# Designing a nanobody against an archaeal DUF4258 protein

A lone phenylalanine sits on a strand of the target, an archaeal DUF4258 domain-containing protein. It belongs to a site that also takes in other strand residues, an arginine-bearing helix and an acidic tail.

Target sequence: MMITKHALLRMQQRGIDENMVSSAILNPDETNDSFGKRKLARKTIGDKTLEVVYIKEEDITVITVYWLEET

Starting nanobody: EVQLVESGGGLVQPGGSLTLSCAASGFTFSSYLMAWYRQAPGKKRELVAGISDEGDTKYADSVKGRFTISRDNAKNSVYLQMNSLRAEDTAVYYCAAGLHIGPLHPGGIDYWGQGTLVTVSS

Predicted starting complex, target first:
Amino acid sequence: MMITKHALLRMQQRGIDENMVSSAILNPDETNDSFGKRKLARKTIGDKTLEVVYIKEEDITVITVYWLEET
Amino acid sequence: EVQLVESGGGLVQPGGSLTLSCAASGFTFSSYLMAWYRQAPGKKRELVAGISDEGDTKYADSVKGRFTISRDNAKNSVYLQMNSLRAEDTAVYYCAAGLHIGPLHPGGIDYWGQGTLVTVSS
């Protein structure tokens, strides 16, 4: 699993750690397609829902992350 | 400095047409998803149309068949052609850039324009 520089910045800004991101991708509550090759994984963590935007080819590349409640 | 500058808003009669433009600078435009959102008085900001870095498009159901989003990576610009306009299309329209676009969750949007007003009225 690769995490872009952009996604790392958003994780720091939003208090999201790599374990939360890995948990959402590997064991999601819900998944959806986004534009093009991008996929969405949602996972409830405590009282918030994490959404992870990623691309899956040979490896997983995390593009961005955010809490649904804070948008 | 990142800038998204919208233009083309104005007053138009029902059934009329407008073209919105958004000029982008300060980031690698060809790598971003571009979108138009709108916000009517007393309502939440909603996705109108989005276009991926590869040209894939999405539209809100309320505008399908009437609006067309396009992009020109050579001009760092995104456009919204609005046809068959209705009173309910009246809103401030925002250009947006991000890596994920959704109608209820703009959390994937990194940059917002200032907005351009579209008024559809007799």
């Amino acid at each position: 699993m690769m995490i872009t520089k952009h996604a790392l910045l958003r994780m720091q800004q939003r208090g999201i750690d790599e374990n939360m991101v890995s948990s959402a991708i590997l064991n999601p509550d819900e998944t959806n397609d986004s534009f093009g090759k991008r996929k969405l994984a949602r996972k409830t963590i405590g009282d918030k829902t994490l959404e992870v935007v990623y691309i899956k080819e040979e490896d997983i590349t995390v593009i961005t992350v955010y809490w649904l409640e804070e948008t | 400095e990142v800038q998204l500058v919208e233009s083309g808003g104005g007053l138009v009669q029902p059934g009329g047409s407008l073209t919105l433009s958004c000029a982008a600078s300060g980031f690698t435009f060809s790598s971003y998803l571009m979108a138009w959102y709108r916000q009517a008085p007393g309502k939440k900001r909603e996705l109108v149309a989005g276009i991926s870095d590869e040209g894939d498009t999405k539209y809100a159901d309320s505008v399908k068949g009437r609006f067309t989003i396009s992009r020109d990576n050579a001009k760092n610009s995104v456009y919204l052609q609005m046809n068959s306009l209705r009173a309910e299309d009246t809103a401030v329209y925002y250009c947006a850039a991000g890596l994920h676009i959704g109608p209820l969750h703009p959390g994937g949007i990194d940059y917002w324009g200032q907005g351009t007003l579209v008024t559809v009225s007799s």

The structures here are computed, and every effect on binding comes from a calculated assessment of the interface rather than a measurement. Residues are numbered sequentially along each chain, not by an antibody scheme, and CDR1 to CDR3 are the nanobody's binding loops.

In each round, a script makes substitutions in the baseline, the best nanobody so far. The first baseline is the starting design, which cannot be placed on the target with confidence.

## Round 1

Problem: What does L99K/H105F do by adding a positive charge and a phenyl ring to CDR3?

Solution: It scores about level with the baseline and is dropped. Neither design docks reliably, so there are no contacts to interpret.

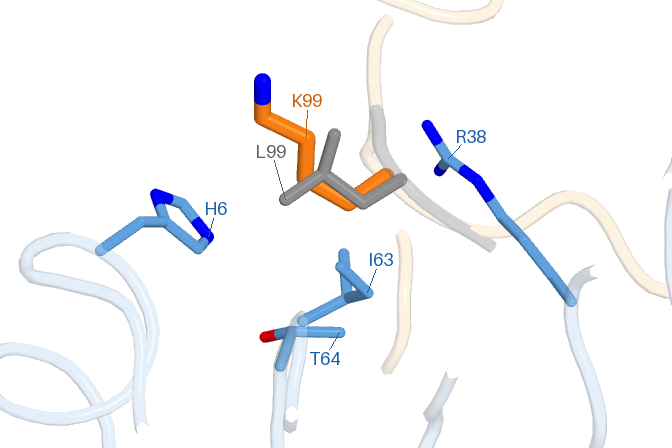
L99K is shown with the old side chain in gray, the new one in orange, and target His6, Arg38, Ile63 and Thr64 in blue. The close-ups each come from a single predicted structure, whose polar contacts are dashed; the discussion ignores those that don't recur across predictions.

## Round 2

Problem: L33F trades a branched CDR1 side chain for an aromatic one. How does it fare?

Solution: The substitution is predicted to be harmless, but brings no gain. The binding position stays uncertain, and the nanobody keeps Leu33.

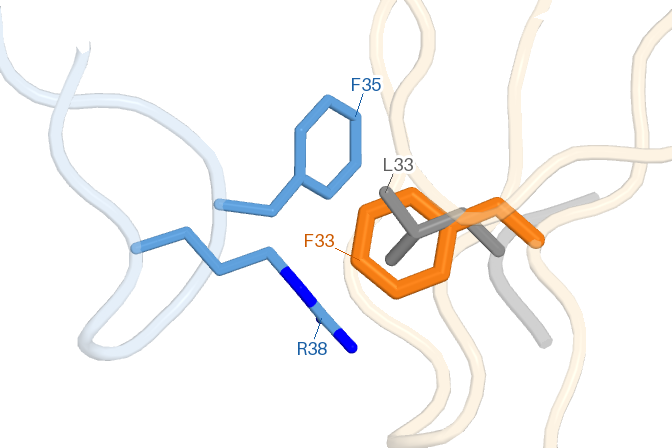
L33F appears with target Phe35 and Arg38.

## Round 3

Problem: What happens when G50M puts a long side chain where CDR2 has none?

Solution: Predicted binding hardly moves. The added bulk does not settle the nanobody on the target, and the baseline stands.

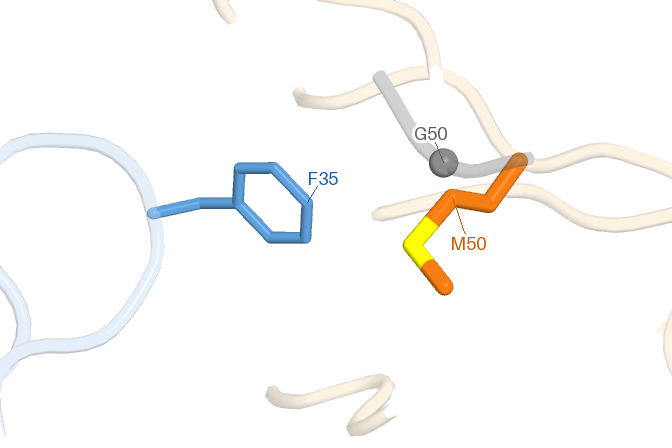
G50M is drawn with target Phe35.

## Round 4

Problem: D56T removes a negative charge from CDR2. Does that matter?

Solution: The variant scores much like the baseline and is set aside. With threonine, the complex remains too uncertain to read.

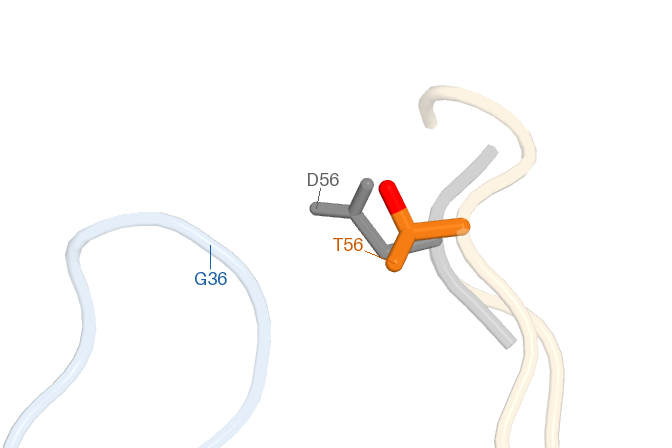
D56T is shown with target Gly36.

## Round 5

Problem: How does D56I/L99I, with isoleucine in both CDR2 and CDR3, compare?

Solution: It is expected to bind neither more strongly nor more weakly. No dependable placement emerges, and neither substitution is kept.

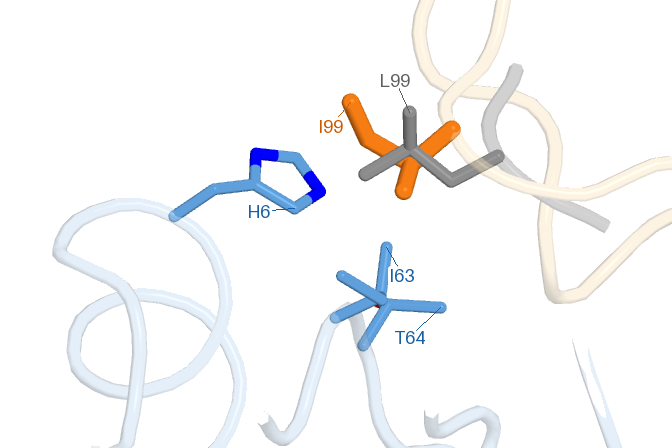
L99I appears with target His6, Ile63 and Thr64.

## Round 6

Problem: I51M/D53Y gives CDR2 a flexible methionine and replaces an acid with tyrosine. What follows?

Solution: The pair is predicted to be neutral. The nanobody's orientation is still unresolved, so the contacts offer no lesson, and the baseline stays.

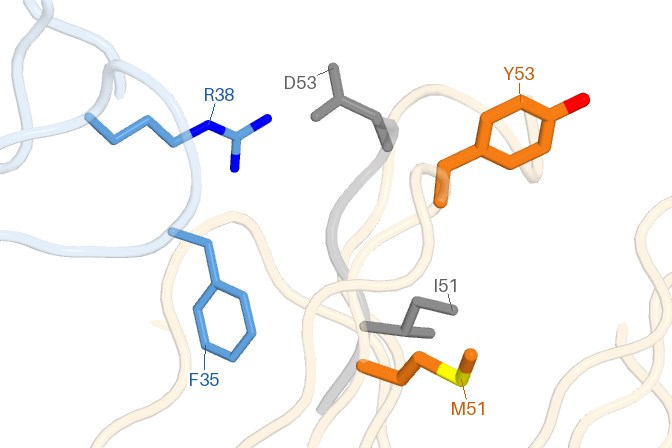
I51M/D53Y is drawn with target Phe35 and Arg38.

## Round 7

Problem: What comes of H105S/G107N, which places small polar side chains in CDR3?

Solution: It scores roughly the same as the baseline and is not kept. This variant does have a readable interface. Its Ser105 hydrogen-bonds to target Glu51 and rests on Tyr66, while its Asn107 bonds to the backbone of target Trp67 and lies against Glu69. These contacts do not explain the lack of improvement.

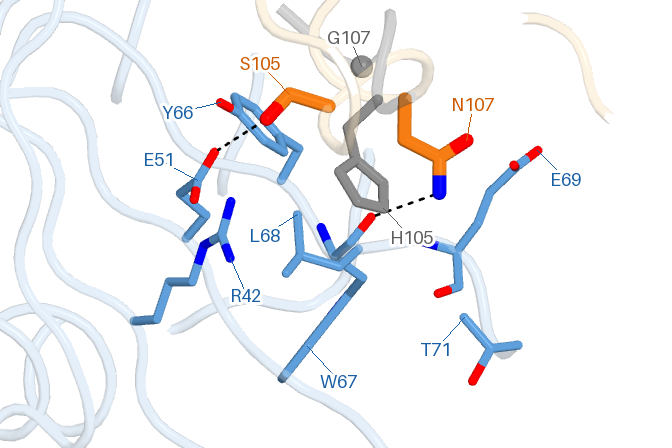
H105S/G107N is shown with target residues including Glu51, Tyr66, Trp67 and Glu69.

## Round 8

Problem: D53Q turns a CDR2 acid into a longer, neutral amide. What is the effect?

Solution: The change is predicted to be harmless and no more. It yields no trustworthy docking, and the starting design remains the baseline.

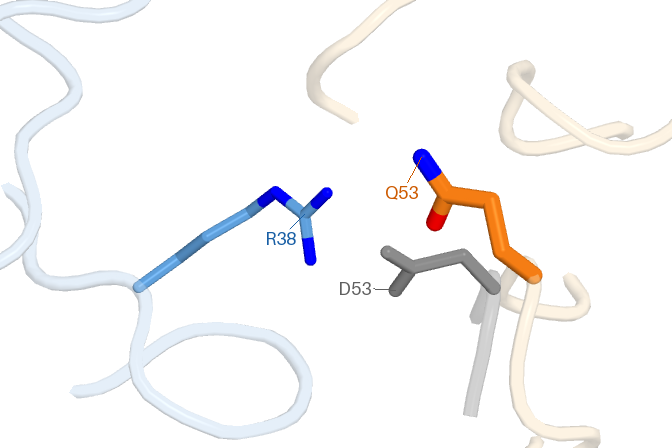
D53Q appears with target Arg38.

## Round 9

Problem: How does L99Q, an unbranched amide in place of a CDR3 leucine, perform?

Solution: It scores above the baseline and replaces it. The nanobody now takes a defined position, with Gln99 lying against target Ile63 and Thr64 and hydrogen-bonding to target Arg38 through both backbone and side chain.

Leucine, lysine and isoleucine give no such placement in the earlier designs, although the last two come with other substitutions. A flexible, uncharged chain may suit this spot, since it can follow the strand's surface without repelling the arginine.

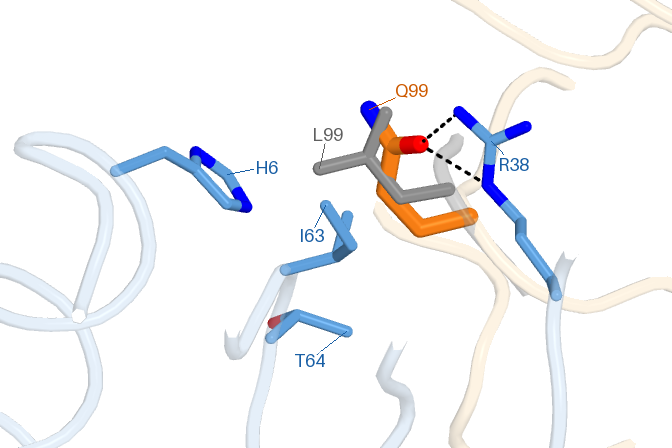
L99Q is drawn with target His6, Arg38, Ile63 and Thr64.

## Round 10

Problem: G108A adds a methyl group to CDR3. What does it change?

Solution: Predicted binding is essentially unchanged, so the baseline keeps glycine. The nanobody's Gly108 only grazes target Tyr66, whereas alanine sits against it. That closer fit alone brings no clear benefit.

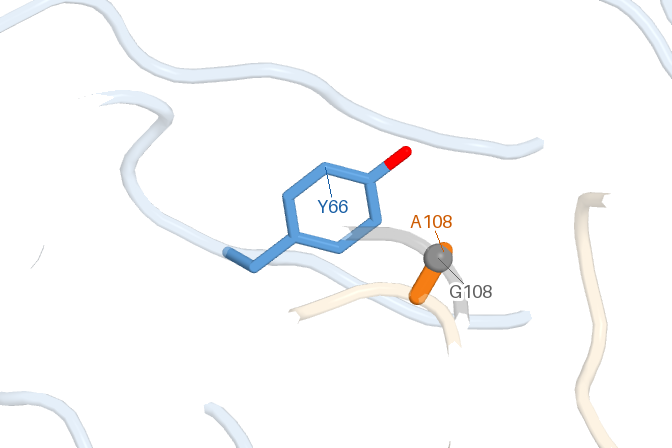
G108A is shown with target Tyr66.

## Round 11

Problem: What is the result of Q99M/G102S/G108A, all within CDR3?

Solution: The design is expected to be a stronger binder, and all three substitutions carry forward. Met99 gives up glutamine's side-chain bond to target Arg38 but keeps the backbone bond, and adds target His6 to its packing against Ile63 and Thr64. The nanobody's Ser102 brushes target Tyr66, where glycine had no lasting contact, and its Ala108 rests on the same residue.

Elsewhere, nanobody His100 shifts its packing from target Ser34 to Val53, His105 meets target Leu68, and the Gly107 backbone bonds to target Arg14. Nanobody Ser31 loses a backbone bond to target Arg38, and Glu54 loses a salt bridge to target Lys37. Methionine's flexible, nonpolar chain plausibly helps, but no single substitution can take the credit.

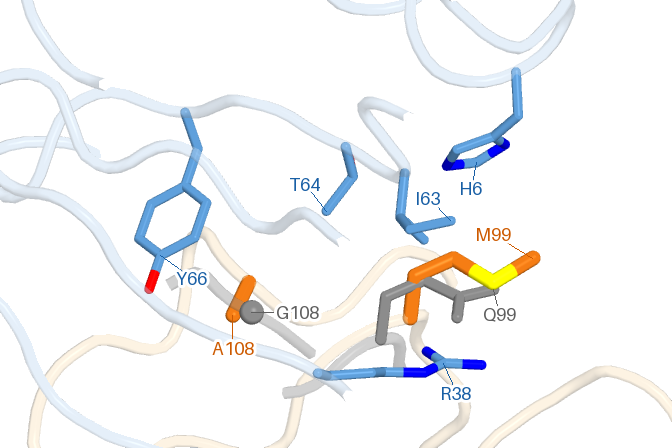
Q99M/G108A appears with target His6, Arg38, Ile63, Thr64 and Tyr66.

## Round 12

Problem: D56E lengthens a CDR2 acid by one carbon. How does it score?

Solution: It scores above the baseline and is adopted. Like aspartate, Glu56 lies against target Phe35, but it also hydrogen-bonds to the backbone of target Gly36. Nanobody His100 regains its packing against target Ser34. The charge is the same, so extra reach is the likely advantage.

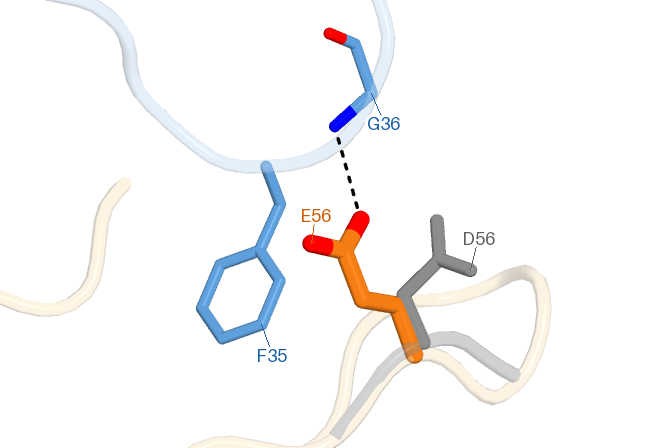
D56E is drawn with target Phe35 and Gly36.

## Round 13

Problem: What happens when L33Y/D53S/D110G alters all three CDRs at once?

Solution: The combination is predicted to be very harmful and is rejected. In the baseline, Leu33 nestles against target Phe35 and Arg38, and Asp53 forms a salt bridge with that arginine. Nanobody Asp110 pairs with target Arg10 and hydrogen-bonds to target His6.

The variant can no longer be placed reliably. Removing acids that face arginines is a plausible cause, though the bulkier tyrosine may also contribute.

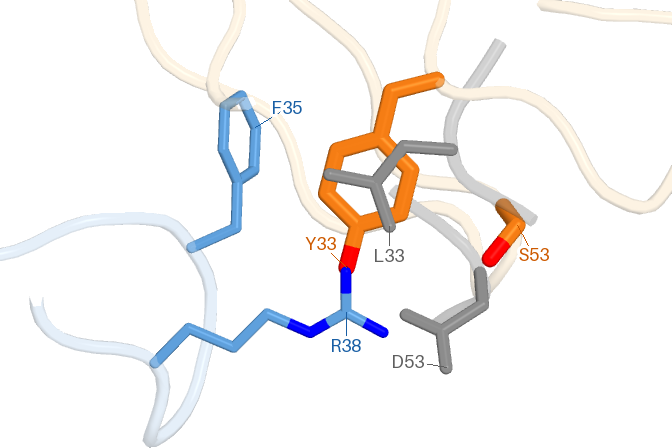
L33Y/D53S is shown with target Phe35 and Arg38.

## Round 14

Problem: H100S swaps a CDR3 ring for a short hydroxyl side chain. What is expected?

Solution: A far weaker binder is expected, and the baseline holds. His100 hydrogen-bonds to target Ser34 and fits against Ser34, Leu40, Val53 and Tyr66 on the target's strands. Serine only skims Val53, and nanobody Gly107 loses its bond to target Arg14. Serine is probably too short to span this patch.

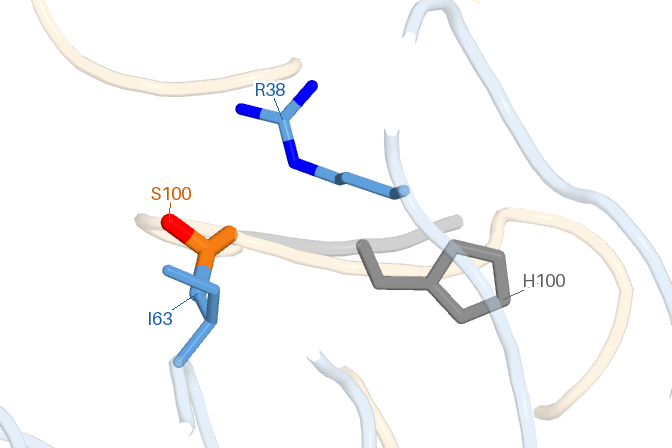
H100S appears with target Arg38 and Ile63, with the old binder laid onto the new pose.

## Round 15

Problem: How does L33F in CDR1 fare on the present baseline?

Solution: It scores far below the baseline and is discarded. Phenylalanine touches target Phe35 and Arg38 just as leucine does, while nanobody His100 loses its packing against target Tyr66. The contacts explain little of so large a drop, although the ring may nudge the nanobody out of position. In round 2, the same substitution presumably has no settled interface to disturb.

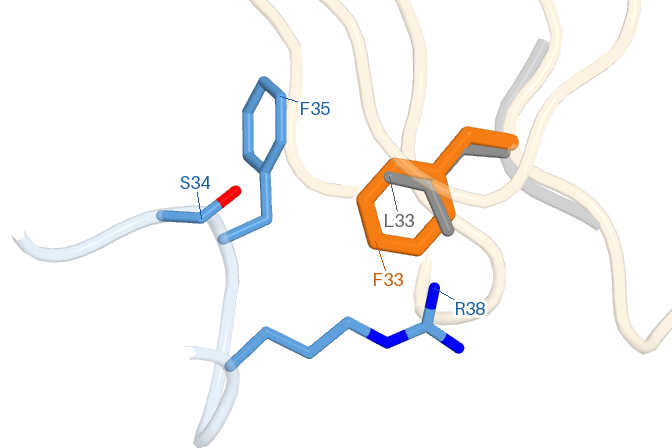
L33F is drawn with target Ser34, Phe35 and Arg38.

## Round 16

Problem: S52R/T57N/G107A changes two CDR2 residues and a CDR3 glycine. What results?

Solution: The set is predicted to be strongly harmful and is not kept. In the baseline, Ser52 sits against target Phe35, Thr57 grazes it, and the Gly107 backbone bonds to target Arg14. The variant has no dependable binding position. A long, positive arginine might crowd Phe35 or repel this basic site, but its effect is not isolated.

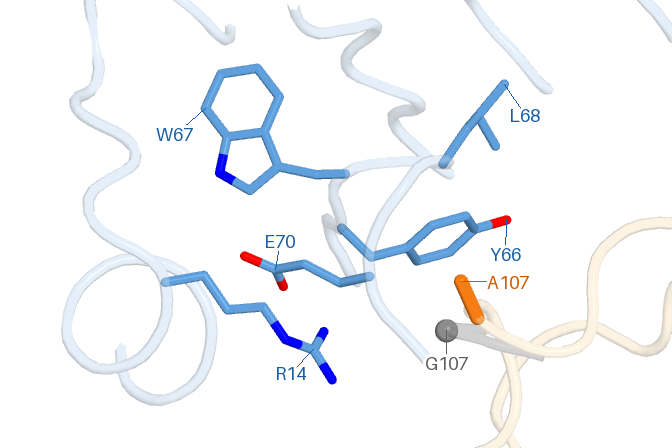
G107A is shown with target Arg14, Tyr66, Trp67, Leu68 and Glu70.

## Round 17

Problem: What does M99L/H100Y do by placing a branched chain and a larger ring side by side in CDR3?

Solution: The design is expected to be a much weaker binder, so the baseline remains. Leu99 keeps methionine's contacts with target His6, Arg38 and Ile63 but loses Thr64. Tyr100 covers the same residues as histidine without the hydrogen bond to target Ser34, and nanobody Ile101 comes away from target Phe35. Either substitution could be responsible, through poorer shape or the missing bond.

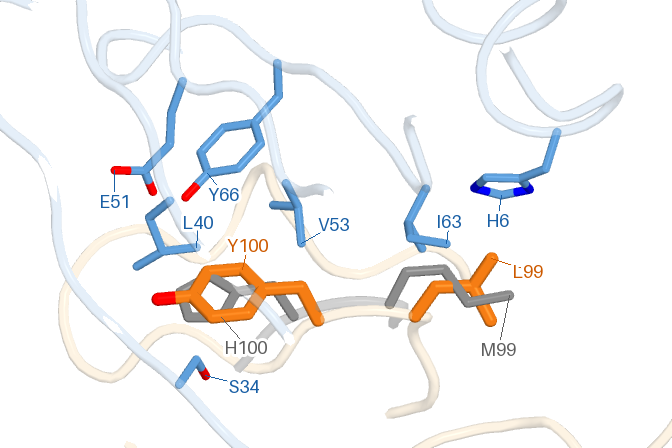
M99L/H100Y appears with target residues including His6, Ser34, Leu40, Val53, Ile63 and Tyr66.

## Round 18

Problem: H100N/G107N puts asparagine at two CDR3 positions. How does it compare?

Solution: The pair is predicted to be helpful and joins the baseline. Asn100 packs less widely than histidine, retaining target Val53, but hydrogen-bonds to target Tyr66 as well as Ser34. Asn107 exchanges glycine's bond to target Arg14 for bonds to the backbone of target Trp67 and Glu69, and leans on Glu70.

Nanobody Pro106 moves from target Thr71 to Glu70, Asp110 gains a salt bridge to target Arg14, and Tyr111 bonds to target Arg10. Amides both donate and accept hydrogen bonds, which may suit these positions, but the gain belongs to the pair.

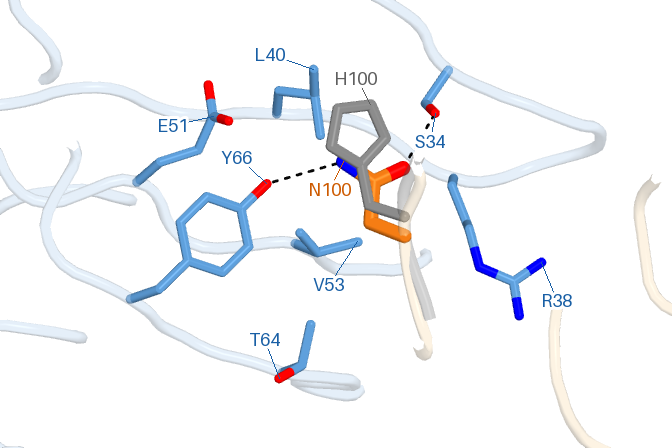
H100N is drawn with target residues including Ser34, Leu40, Val53 and Tyr66.

## Round 19

Problem: What follows from N100H/N107H/A108G, which restores two earlier CDR3 residues and puts histidine at 107?

Solution: It scores far below the baseline and is dropped. His100 keeps the bond to target Ser34 and touches Leu40 and Val53, but lacks the bond to Tyr66. His107 lies against target Tyr66 and Leu68, bonding to the Leu68 backbone instead of Trp67 and Glu69. Gly108 scarcely reaches target Tyr66.

Although nanobody His105 gains contact with target Tyr66, Pro106 leaves target Glu70, and Asp110 loses its packing on target Arg10 and its salt bridge to Arg14. His107 is a reasonable suspect because the other two residues appear in earlier baselines, but the effects cannot be separated.

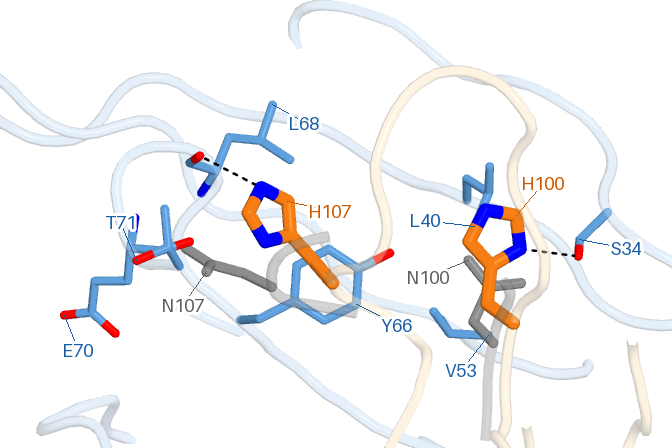
N100H/N107H is shown with target residues including Ser34, Val53, Tyr66, Leu68 and Glu70.

## The resulting design

The best design comes from round 18. It carries D56E/L99M/H100N/G102S/G107N/G108A, scores far above the start and has a confidently predicted interface.

Final nanobody: EVQLVESGGGLVQPGGSLTLSCAASGFTFSSYLMAWYRQAPGKKRELVAGISDEGETKYADSVKGRFTISRDNAKNSVYLQMNSLRAEDTAVYYCAAGMNISPLHPNAIDYWGQGTLVTVSS

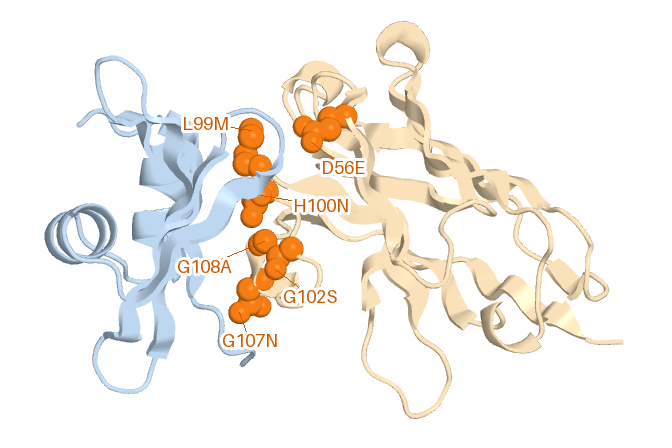
The final complex shows the target in pale blue and the binder in pale orange, with side chains that differ from the start as orange spheres.

## What this target wants from a binder

The predictions favor a CDR3 that combines close packing with well-placed hydrogen bonds. At nanobody position 99, they prefer an unbranched, uncharged chain, with methionine lying against target His6, Ile63 and Thr64. Position 100 suits asparagine or histidine, which bond to target Ser34 while touching Val53. The best design pairs Asn100 with Asn107, which bonds to the backbone of target Trp67 and Glu69.

Around target Phe35, the favored arrangement uses nanobody Leu33, Ser52, Glu56, Lys58 and Ile101, with the glutamate long enough to reach target Gly36. Acids meet the arginines: nanobody Asp53 faces target Arg38, and Asp110 faces target Arg10 and Arg14.

Once this interface forms, the predictions most clearly disfavor phenylalanine at nanobody position 33 and serine at 100. Removing the acids at 53 and 110, or introducing Arg52, Leu99, Tyr100 or His107, also looks risky, although that evidence comes from combined substitutions.